Interviewer: The target is the Crooked neck protein from Pentapetalae.

Target sequence: METERARAVFELAIDQPALDIPELLWKAYIDFEISEGEFERTRALYERLLNRTKHLKVWISYAKFEASTIDDSDIEQKKKCLQHAKDVFERAVSYLINSAPELKEERTNLLEEWIYMESNFGELGDANLVLAKLPKKLKKRRQIETEDGPAAYEEYIAYLFPEELQANNLNILASAIATKD

Starting binder: SKALKKALKIAKKYIRRFGKLDEGDDPVEILEEMMDELEEAGLDKYKGRLVQVIALFLVGKLIKRGKGEELKEEDTEEAEEEVEEEVEEFEDQ

Backbone model:
Amino acid sequence: METERARAVFELAIDQPALDIPELLWKAYIDFEISEGEFERTRALYERLLNRTKHLKVWISYAKFEASTIDDSDIEQKKKCLQHAKDVFERAVSYLINSAPELKEERTNLLEEWIYMESNFGELGDANLVLAKLPKKLKKRRQIETEDGPAAYEEYIAYLFPEELQANNLNILASAIATKD
Amino acid sequence: SKALKKALKIAKKYIRRFGKLDEGDDPVEILEEMMDELEEAGLDKYKGRLVQVIALFLVGKLIKRGKGEELKEEDTEEAEEEVEEEVEEFEDQ
Repeated sequence: METERARAVFELAIDQPALDIPELLWKAYIDFEISEGEFERTRALYERLLNRTKHLKVWISYAKFEASTIDDSDIEQKKKCLQHAKDVFERAVSYLINSAPELKEERTNLLEEWIYMESNFGELGDANLVLAKLPKKLKKRRQIETEDGPAAYEEYIAYLFPEELQANNLNILASAIATKD
Repeated sequence: SKALKKALKIAKKYIRRFGKLDEGDDPVEILEEMMDELEEAGLDKYKGRLVQVIALFLVGKLIKRGKGEELKEEDTEEAEEEVEEEVEEFEDQ
């Protein structure tokens, strides 16, 4: 059957050691399994892809796949899709916090995609809960050296996430406790 | 480079073969033949990129055939151009 032949071709291609076009190839394979209605195979492909790369585009694509519904009038399916998409976004945010905390703009973009997804589910969505995860953007100045000598200033955006505010408060409290010894 | 031109020549031969693919042909086996030909010619560094790009063309053909559609000659020509671009980009790395 042509479906099995196509799947075999995809598997041969992704087995190659150097994937210079991984996004195009993996997207095509995932789109193929979606079009065949093979949603469990699609999830397995996303999980395999995440074992190879934690690229933000993969997380967002995966969440969008989980958020899609076949029948918009089926409220139980809609709730299930929403929960699956939430789980993917939560995993992605946890990865960024724990393993790539320097990617602050990327985390902000991810949260904005999550908010958009929650909003599309109407009253079923929890967009306000995700809004609470957004950072404060602070304009800061730092001195830089230019080829003309004396320092110039550049403006940059610093991101202050809610967990950083909470950690700072706990550090202040911990310091106060330690000094009472 | 001479290696690049030789790899492209082999790749275009197999793209044209896939453009004429009959239902009796085994596309995985044909891809493996291309891989063997590249390996025999000392062009292994292009093998992965070529298989990946050509697989995209080939899957498109298989999906169309599964729906009773016919692949246009124009699609084969586009695949040859895409392979040339991707391999040239790889060479520039």

Designer: Every structure here is a model, and each rise, fall or lack of change in affinity is computed rather than measured.

Interviewer: The first round is L31M, in the binder's second helix, where leucine rests against the target's V9 and L12. What happens?

Designer: Predicted affinity is about the same, so the starting design remains the current lead. Methionine keeps L12 but loses V9, while binder E32 and M35 pick up target L12 and Q16, perhaps compensating.

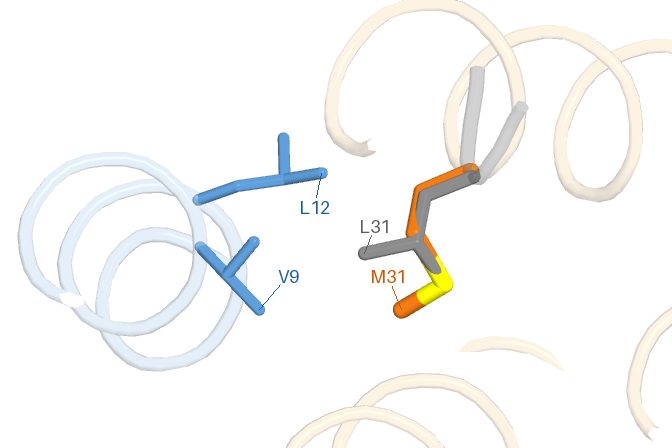
L31M beside target V9 and L12, with the old side chain gray, the new one orange and target residues blue. Here and below, any dashes link polar atoms that lie close in one sampled model; the text counts only contacts that most of the models share.

Interviewer: Next is Q52N+A55L, in the third helix. Q52 hydrogen-bonds to the backbone of target A18 and touches L25; A55 just grazes target V9 and A13.

Designer: Predicted affinity is far lower, and no reliable binding pose emerges. Leucine may crowd a tight spot, or asparagine may fall short, but the swaps can't be judged separately.

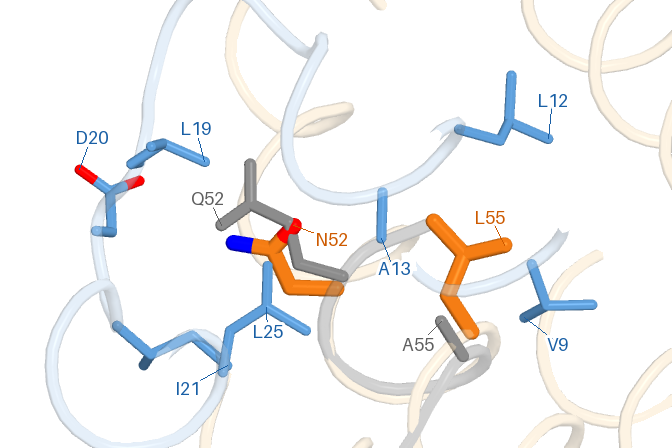
Q52N+A55L overlaid on the earlier pose, near target V9, A13 and L25.

Interviewer: What about R49K+E86I? R49 forms a salt bridge with target D20, and E86, in the fourth helix, brushes target I21.

Designer: The pair is predicted to be neutral and isn't kept. Neither new residue holds a steady contact, which suggests that this salt bridge is dispensable here.

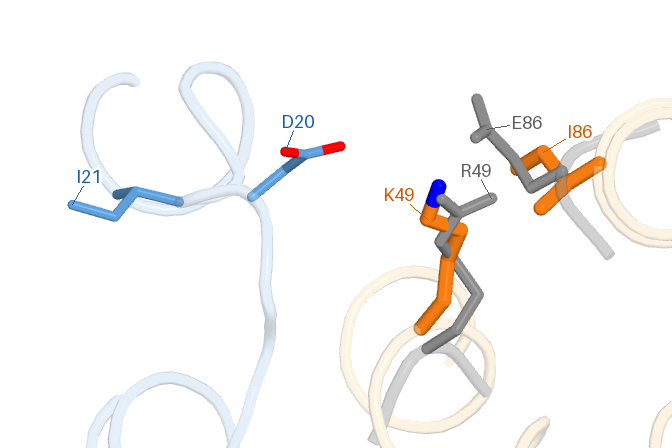
R49K+E86I with target D20 and I21.

Interviewer: Then comes L21I+V51L. Binder L21, in a loop, has no consistent contact, while V51 lies against target A13 and Q16.

Designer: Predicted affinity increases, and this becomes the current lead. L51 adds target L19 to those contacts, and the new isoleucine grazes target R5. The backbones of binder D22 and D25 now hydrogen-bond to R5 in place of binder E23, and binder E32 meets target L12. Leucine's longer reach and the adjusted loop could both contribute.

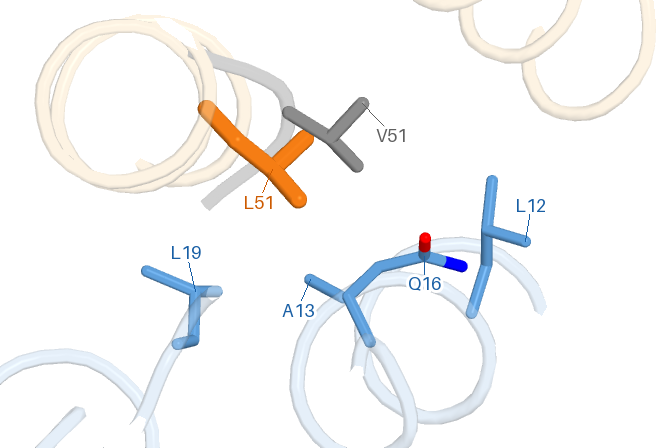
V51L among target L12, A13, Q16 and L19.

Interviewer: On that lead, how does V59L fare? The valine, in the third helix, sits against target V9 and F10.

Designer: Predicted affinity hardly moves, so valine stays. Leucine also reaches target A6, and binder Q52 gains target I21, but binder L51 loses target A13. The extra bulk seems to redistribute contacts without net benefit.

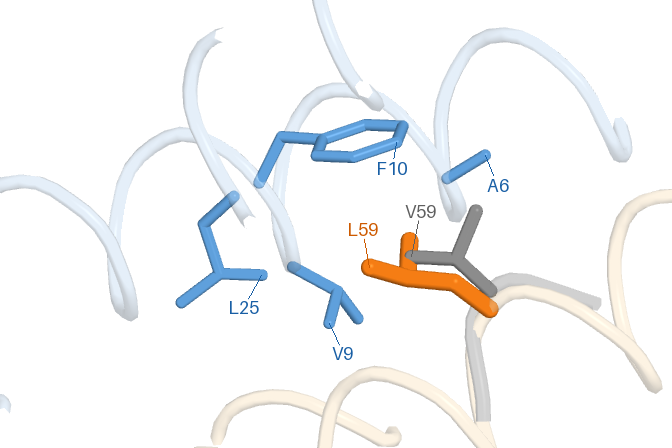
V59L with target A6, V9, F10 and L25.

Interviewer: And E32S, in the second helix, where glutamate leans on target L12?

Designer: It is predicted to be neutral, leaving the lead as it is. Serine scarcely reaches L12, and binder M35 loses it too, so these particular contacts probably contribute little.

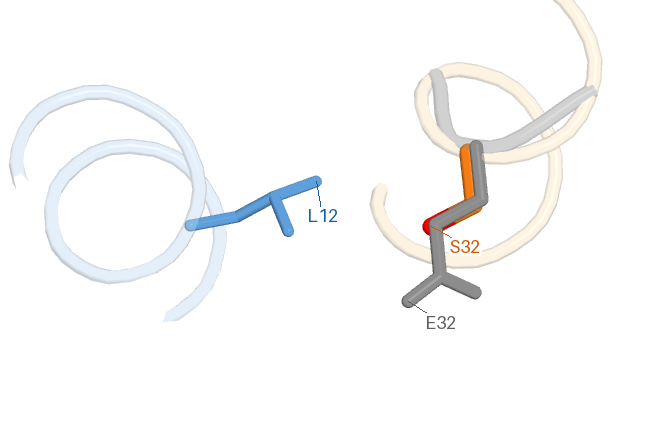
E32S next to target L12.

Interviewer: Now Q52R. In the current lead, the glutamine touches target L24 and L25.

Designer: This swap is predicted to be beneficial and is carried forward. Arginine forms a salt bridge with target D20, hydrogen-bonds to its backbone, and lies against target I21 and L24. Binder G48 gains a backbone-to-backbone hydrogen bond with D20, and binder R49 settles against that residue. A long, positive side chain plausibly suits this loop, where an acid adjoins hydrophobic residues.

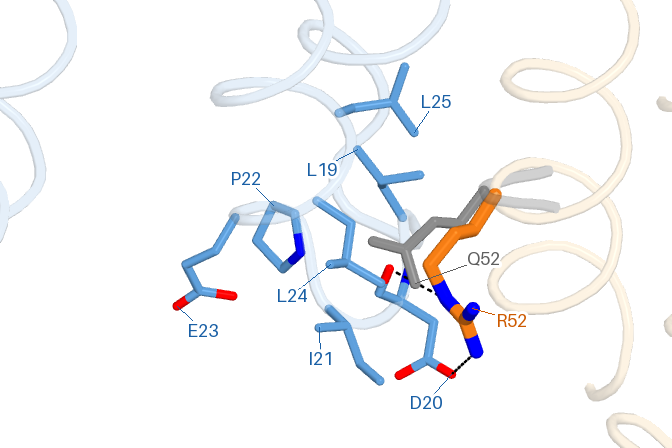
Q52R along the target stretch from L19 to L25.

Interviewer: The next round is R52E+R65Q. R52 holds target D20, I21 and L24. R65, later in the same helix, touches and salt-bridges target E2, but sits near the like-charged target R5.

Designer: Predicted affinity decreases, so both arginines stay. E52 shifts to target P22, L25 and the backbone of L24, while Q65 touches E2 without a salt bridge. Binder G48 and R49 both lose D20. Repulsion between E52 and D20 is a likely factor, though R65Q may share the cost.

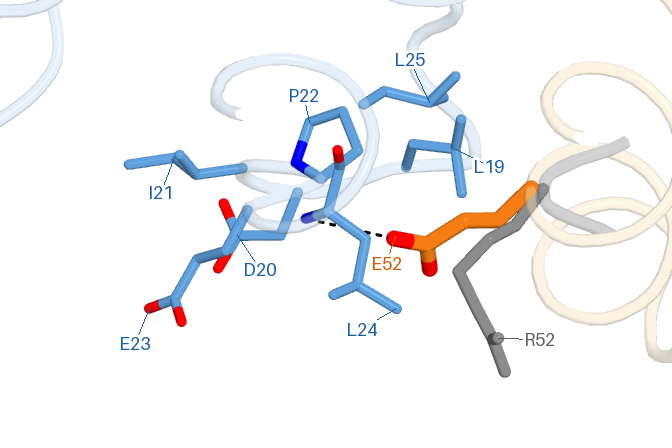
R52E with target D20, I21, P22, L24 and L25.

Interviewer: What does L62I do? That third-helix leucine rests on target R5 and A6.

Designer: Predicted affinity is essentially unchanged, and the swap is set aside. Isoleucine keeps both contacts and adds target E2, while binder D25 loses its hydrogen bond to R5. Either hydrophobic shape appears to fit.

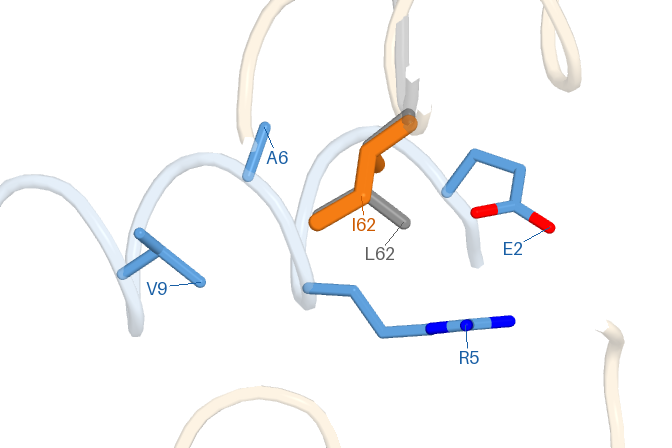
L62I beside target E2, R5, A6 and V9.

Interviewer: Take D22R+L31M. D22 hydrogen-bonds to target R5 through its backbone, and L31 now touches only target L12.

Designer: Together they are predicted to be neutral, so the lead stands. Both contacts persist. A backbone bond needs no particular side chain, which may explain why reversing the charge is tolerated.

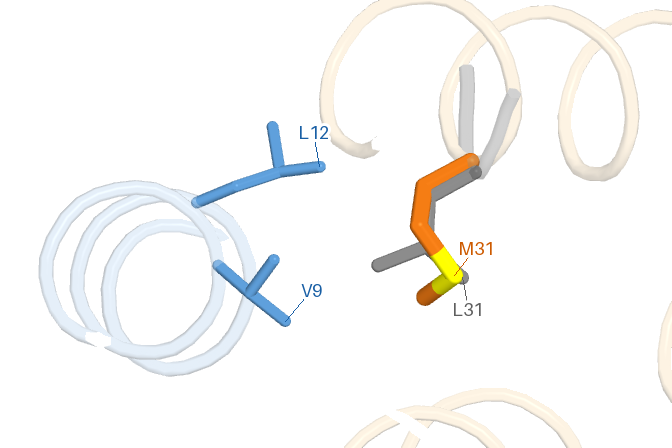
L31M with target V9 and L12.

Interviewer: How about V28F+M35L, both in the second helix? V28 covers target A8 and V9, and M35 covers target L12 and Q16.

Designer: Predicted affinity stays roughly level, and neither is adopted. F28 keeps A8 and trades V9 for L12, while L35 retains only Q16. This face seems to accept different hydrophobic arrangements.

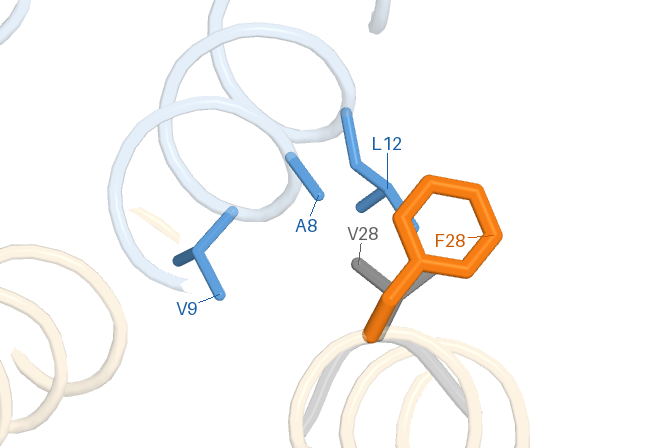
V28F against target A8, V9 and L12.

Interviewer: Then R52K, replacing the arginine that engages target D20, I21 and L24?

Designer: That is predicted to be deleterious, and arginine remains. Lysine only skims target L25, and binder G48 and R49 let go of D20. Positive charge alone is apparently insufficient; arginine's broad tip, with more hydrogen-bond donors, may hold the loop better.

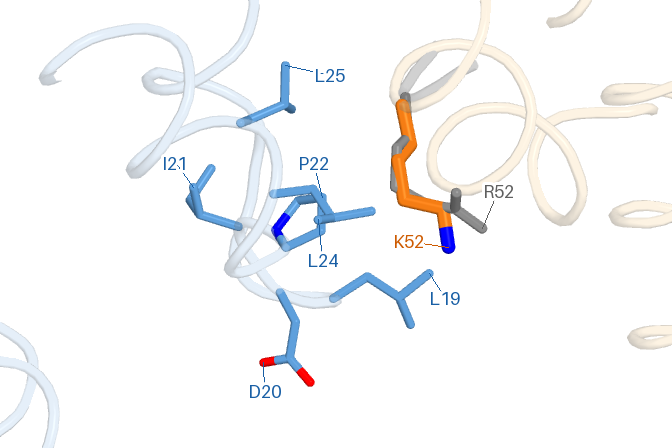
R52K near target D20, I21, L24 and L25.

Interviewer: Next, L51R+L62I. L51 nestles against target A13, Q16 and L19, and L62 against target R5 and A6.

Designer: Predicted affinity decreases sharply, with no dependable pose, so the pair is dropped. L62I alone is neutral, which points to L51R. It probably forces a long, charged side chain into a largely hydrophobic site.

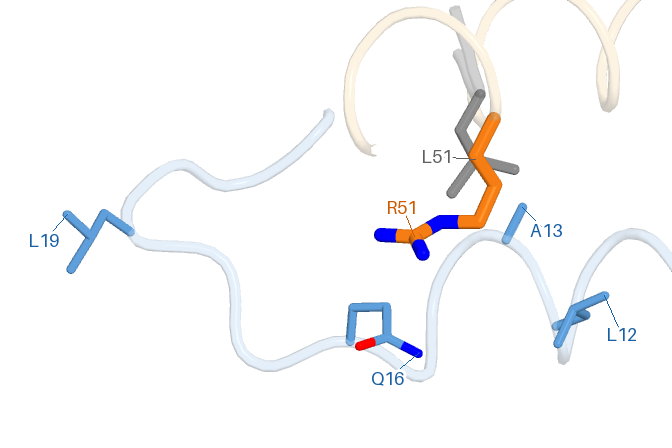
L51R amid target L12, A13, Q16 and L19.

Interviewer: And A55R+L62K? A55 lightly touches target V9, A13 and L25, while L62 contacts target R5 and A6.

Designer: Predicted affinity is much lower, and the model can't place the binder with confidence. The lead is unchanged. Arginine may not fit alanine's space, and lysine could be repelled by R5; either might be responsible.

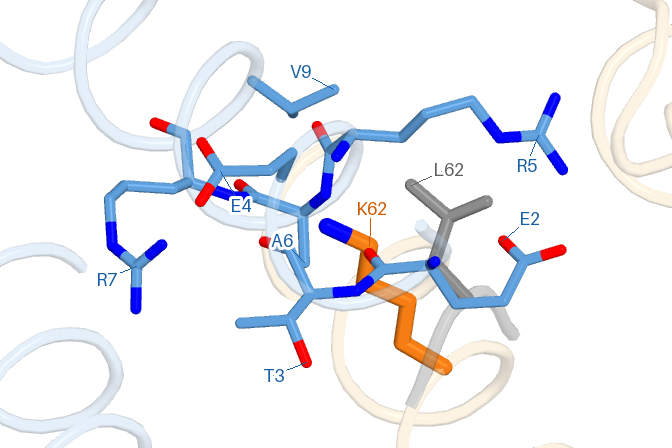
L62K superimposed on the earlier pose, near target E2, R5, A6 and V9.

Interviewer: What follows from L51F+R52Q? The old residues touch target A13, Q16 and L19, and target D20, I21 and L24, respectively.

Designer: The combination is predicted to be deleterious and isn't retained. F51 exchanges L19 for target L12. Q52 hydrogen-bonds to the backbones of D20 and I21 and touches I21 and L25, but has no salt bridge. Binder M35 loses its contacts, and binder G48 its bond to D20. Undoing the helpful Q52R probably matters, so phenylalanine's own effect is unclear.

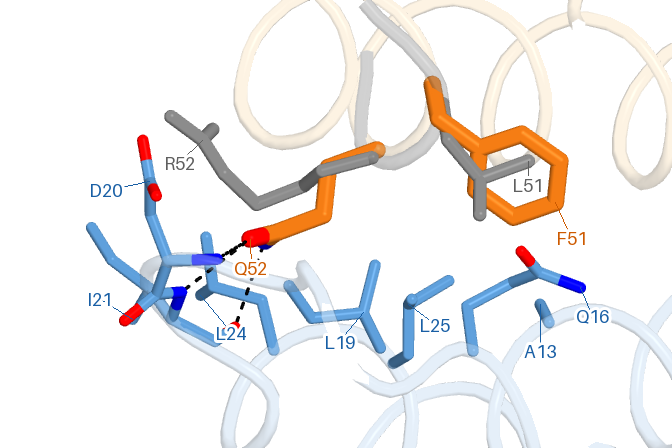
L51F+R52Q with target A13, Q16, L19, D20, I21 and L25.

Interviewer: Now I21V+L56D. The binder's loop isoleucine grazes target R5, and L56, in the third helix, lies on target L25.

Designer: Predicted affinity decreases steeply, no credible pose is found, and the lead holds. Burying aspartate against a hydrophobic patch is the likelier cause, though neither swap appears alone.

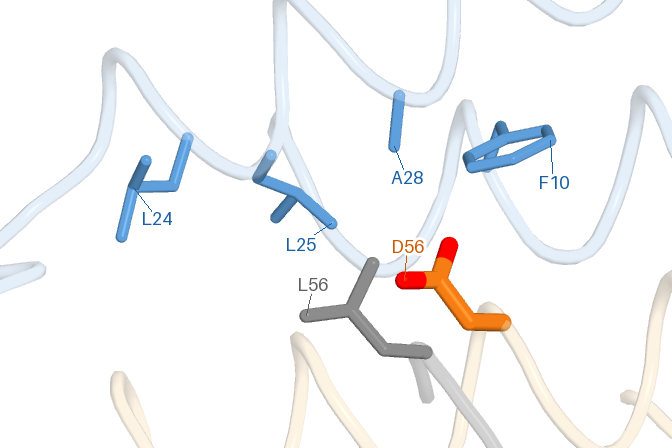
L56D facing target F10, L24, L25 and A28.

Interviewer: What of K47E+G48H, early in the third helix? K47 brushes target A18, and G48 has the backbone bond to target D20.

Designer: Predicted affinity is lower, so these are left behind. E47 has no steady contact. H48 hydrogen-bonds to target Q16 and touches Q16 and P17, but the bond to D20 disappears, as does binder R49's packing there. Glycine may permit a closer approach to the loop, although the charge reversal could also count.

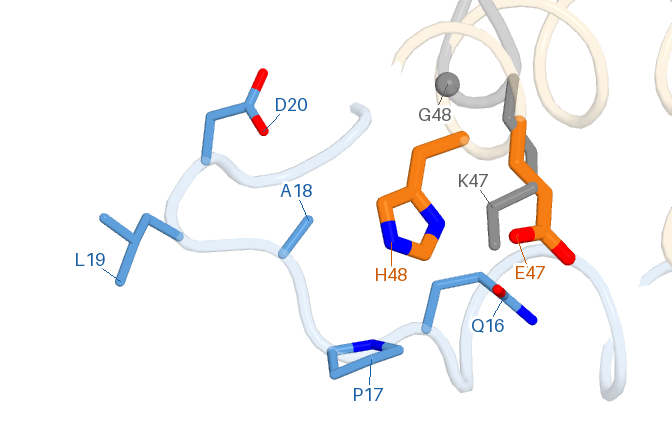
K47E+G48H beside the target loop from Q16 to D20.

Interviewer: Consider R52P, replacing the arginine that salt-bridges target D20 and contacts target I21 and L24.

Designer: It is predicted to be neutral, and the lead keeps arginine. Proline rests on target L19 and L25, while binder L56 gains target F10 and L24. Hydrophobic packing may make up for the salt bridge. Binder G48 also keeps its bond to D20, which is lost in the lead's variants with E, K or Q at 52.

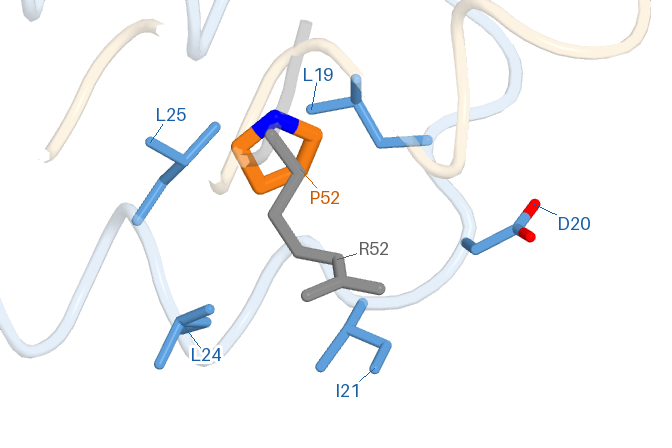
R52P with target L19, D20, I21, L24 and L25.

Interviewer: Which design is best overall?

Designer: The one carrying L21I+V51L+Q52R, whose predicted affinity is far higher than the starting binder's, with a confidently modelled interface.

Final binder: SKALKKALKIAKKYIRRFGKIDEGDDPVEILEEMMDELEEAGLDKYKGRLLRVIALFLVGKLIKRGKGEELKEEDTEEAEEEVEEEVEEFEDQ

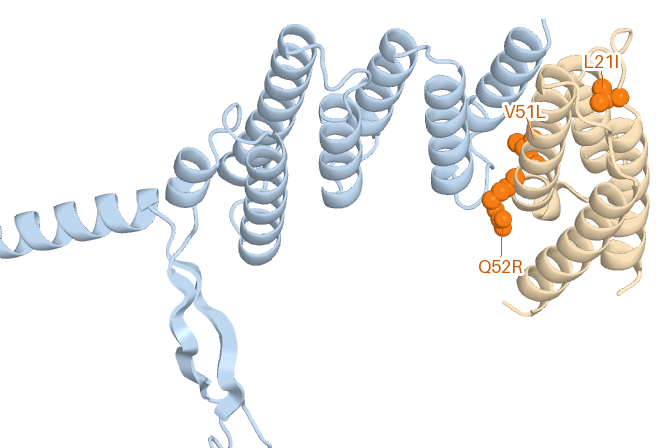
The final complex, with the target pale blue, the binder pale orange and side chains that differ from the start as orange spheres.

Interviewer: So what does this target want from a binder?

Designer: The predictions favor a hydrophobic face on the binder's third helix: leucine at 51 reaching target L19, a small residue at 55, and aliphatic side chains at 56, 58, 59, 62 and 63 covering target A6, V9, F10, L25 and F32. The second helix adds more adaptable packing around target A8, V9 and L12, and the binder's loop meets target R5 through its backbone.

At the target's D20 loop, they favor glycine at 48 and arginine at 52, with proline a comparable alternative and lysine a poorer one. They disfavor charge at 51 and, less certainly because those swaps come in pairs, charge at 56 or 62, bulk at 48 or 55, and an acid at 52.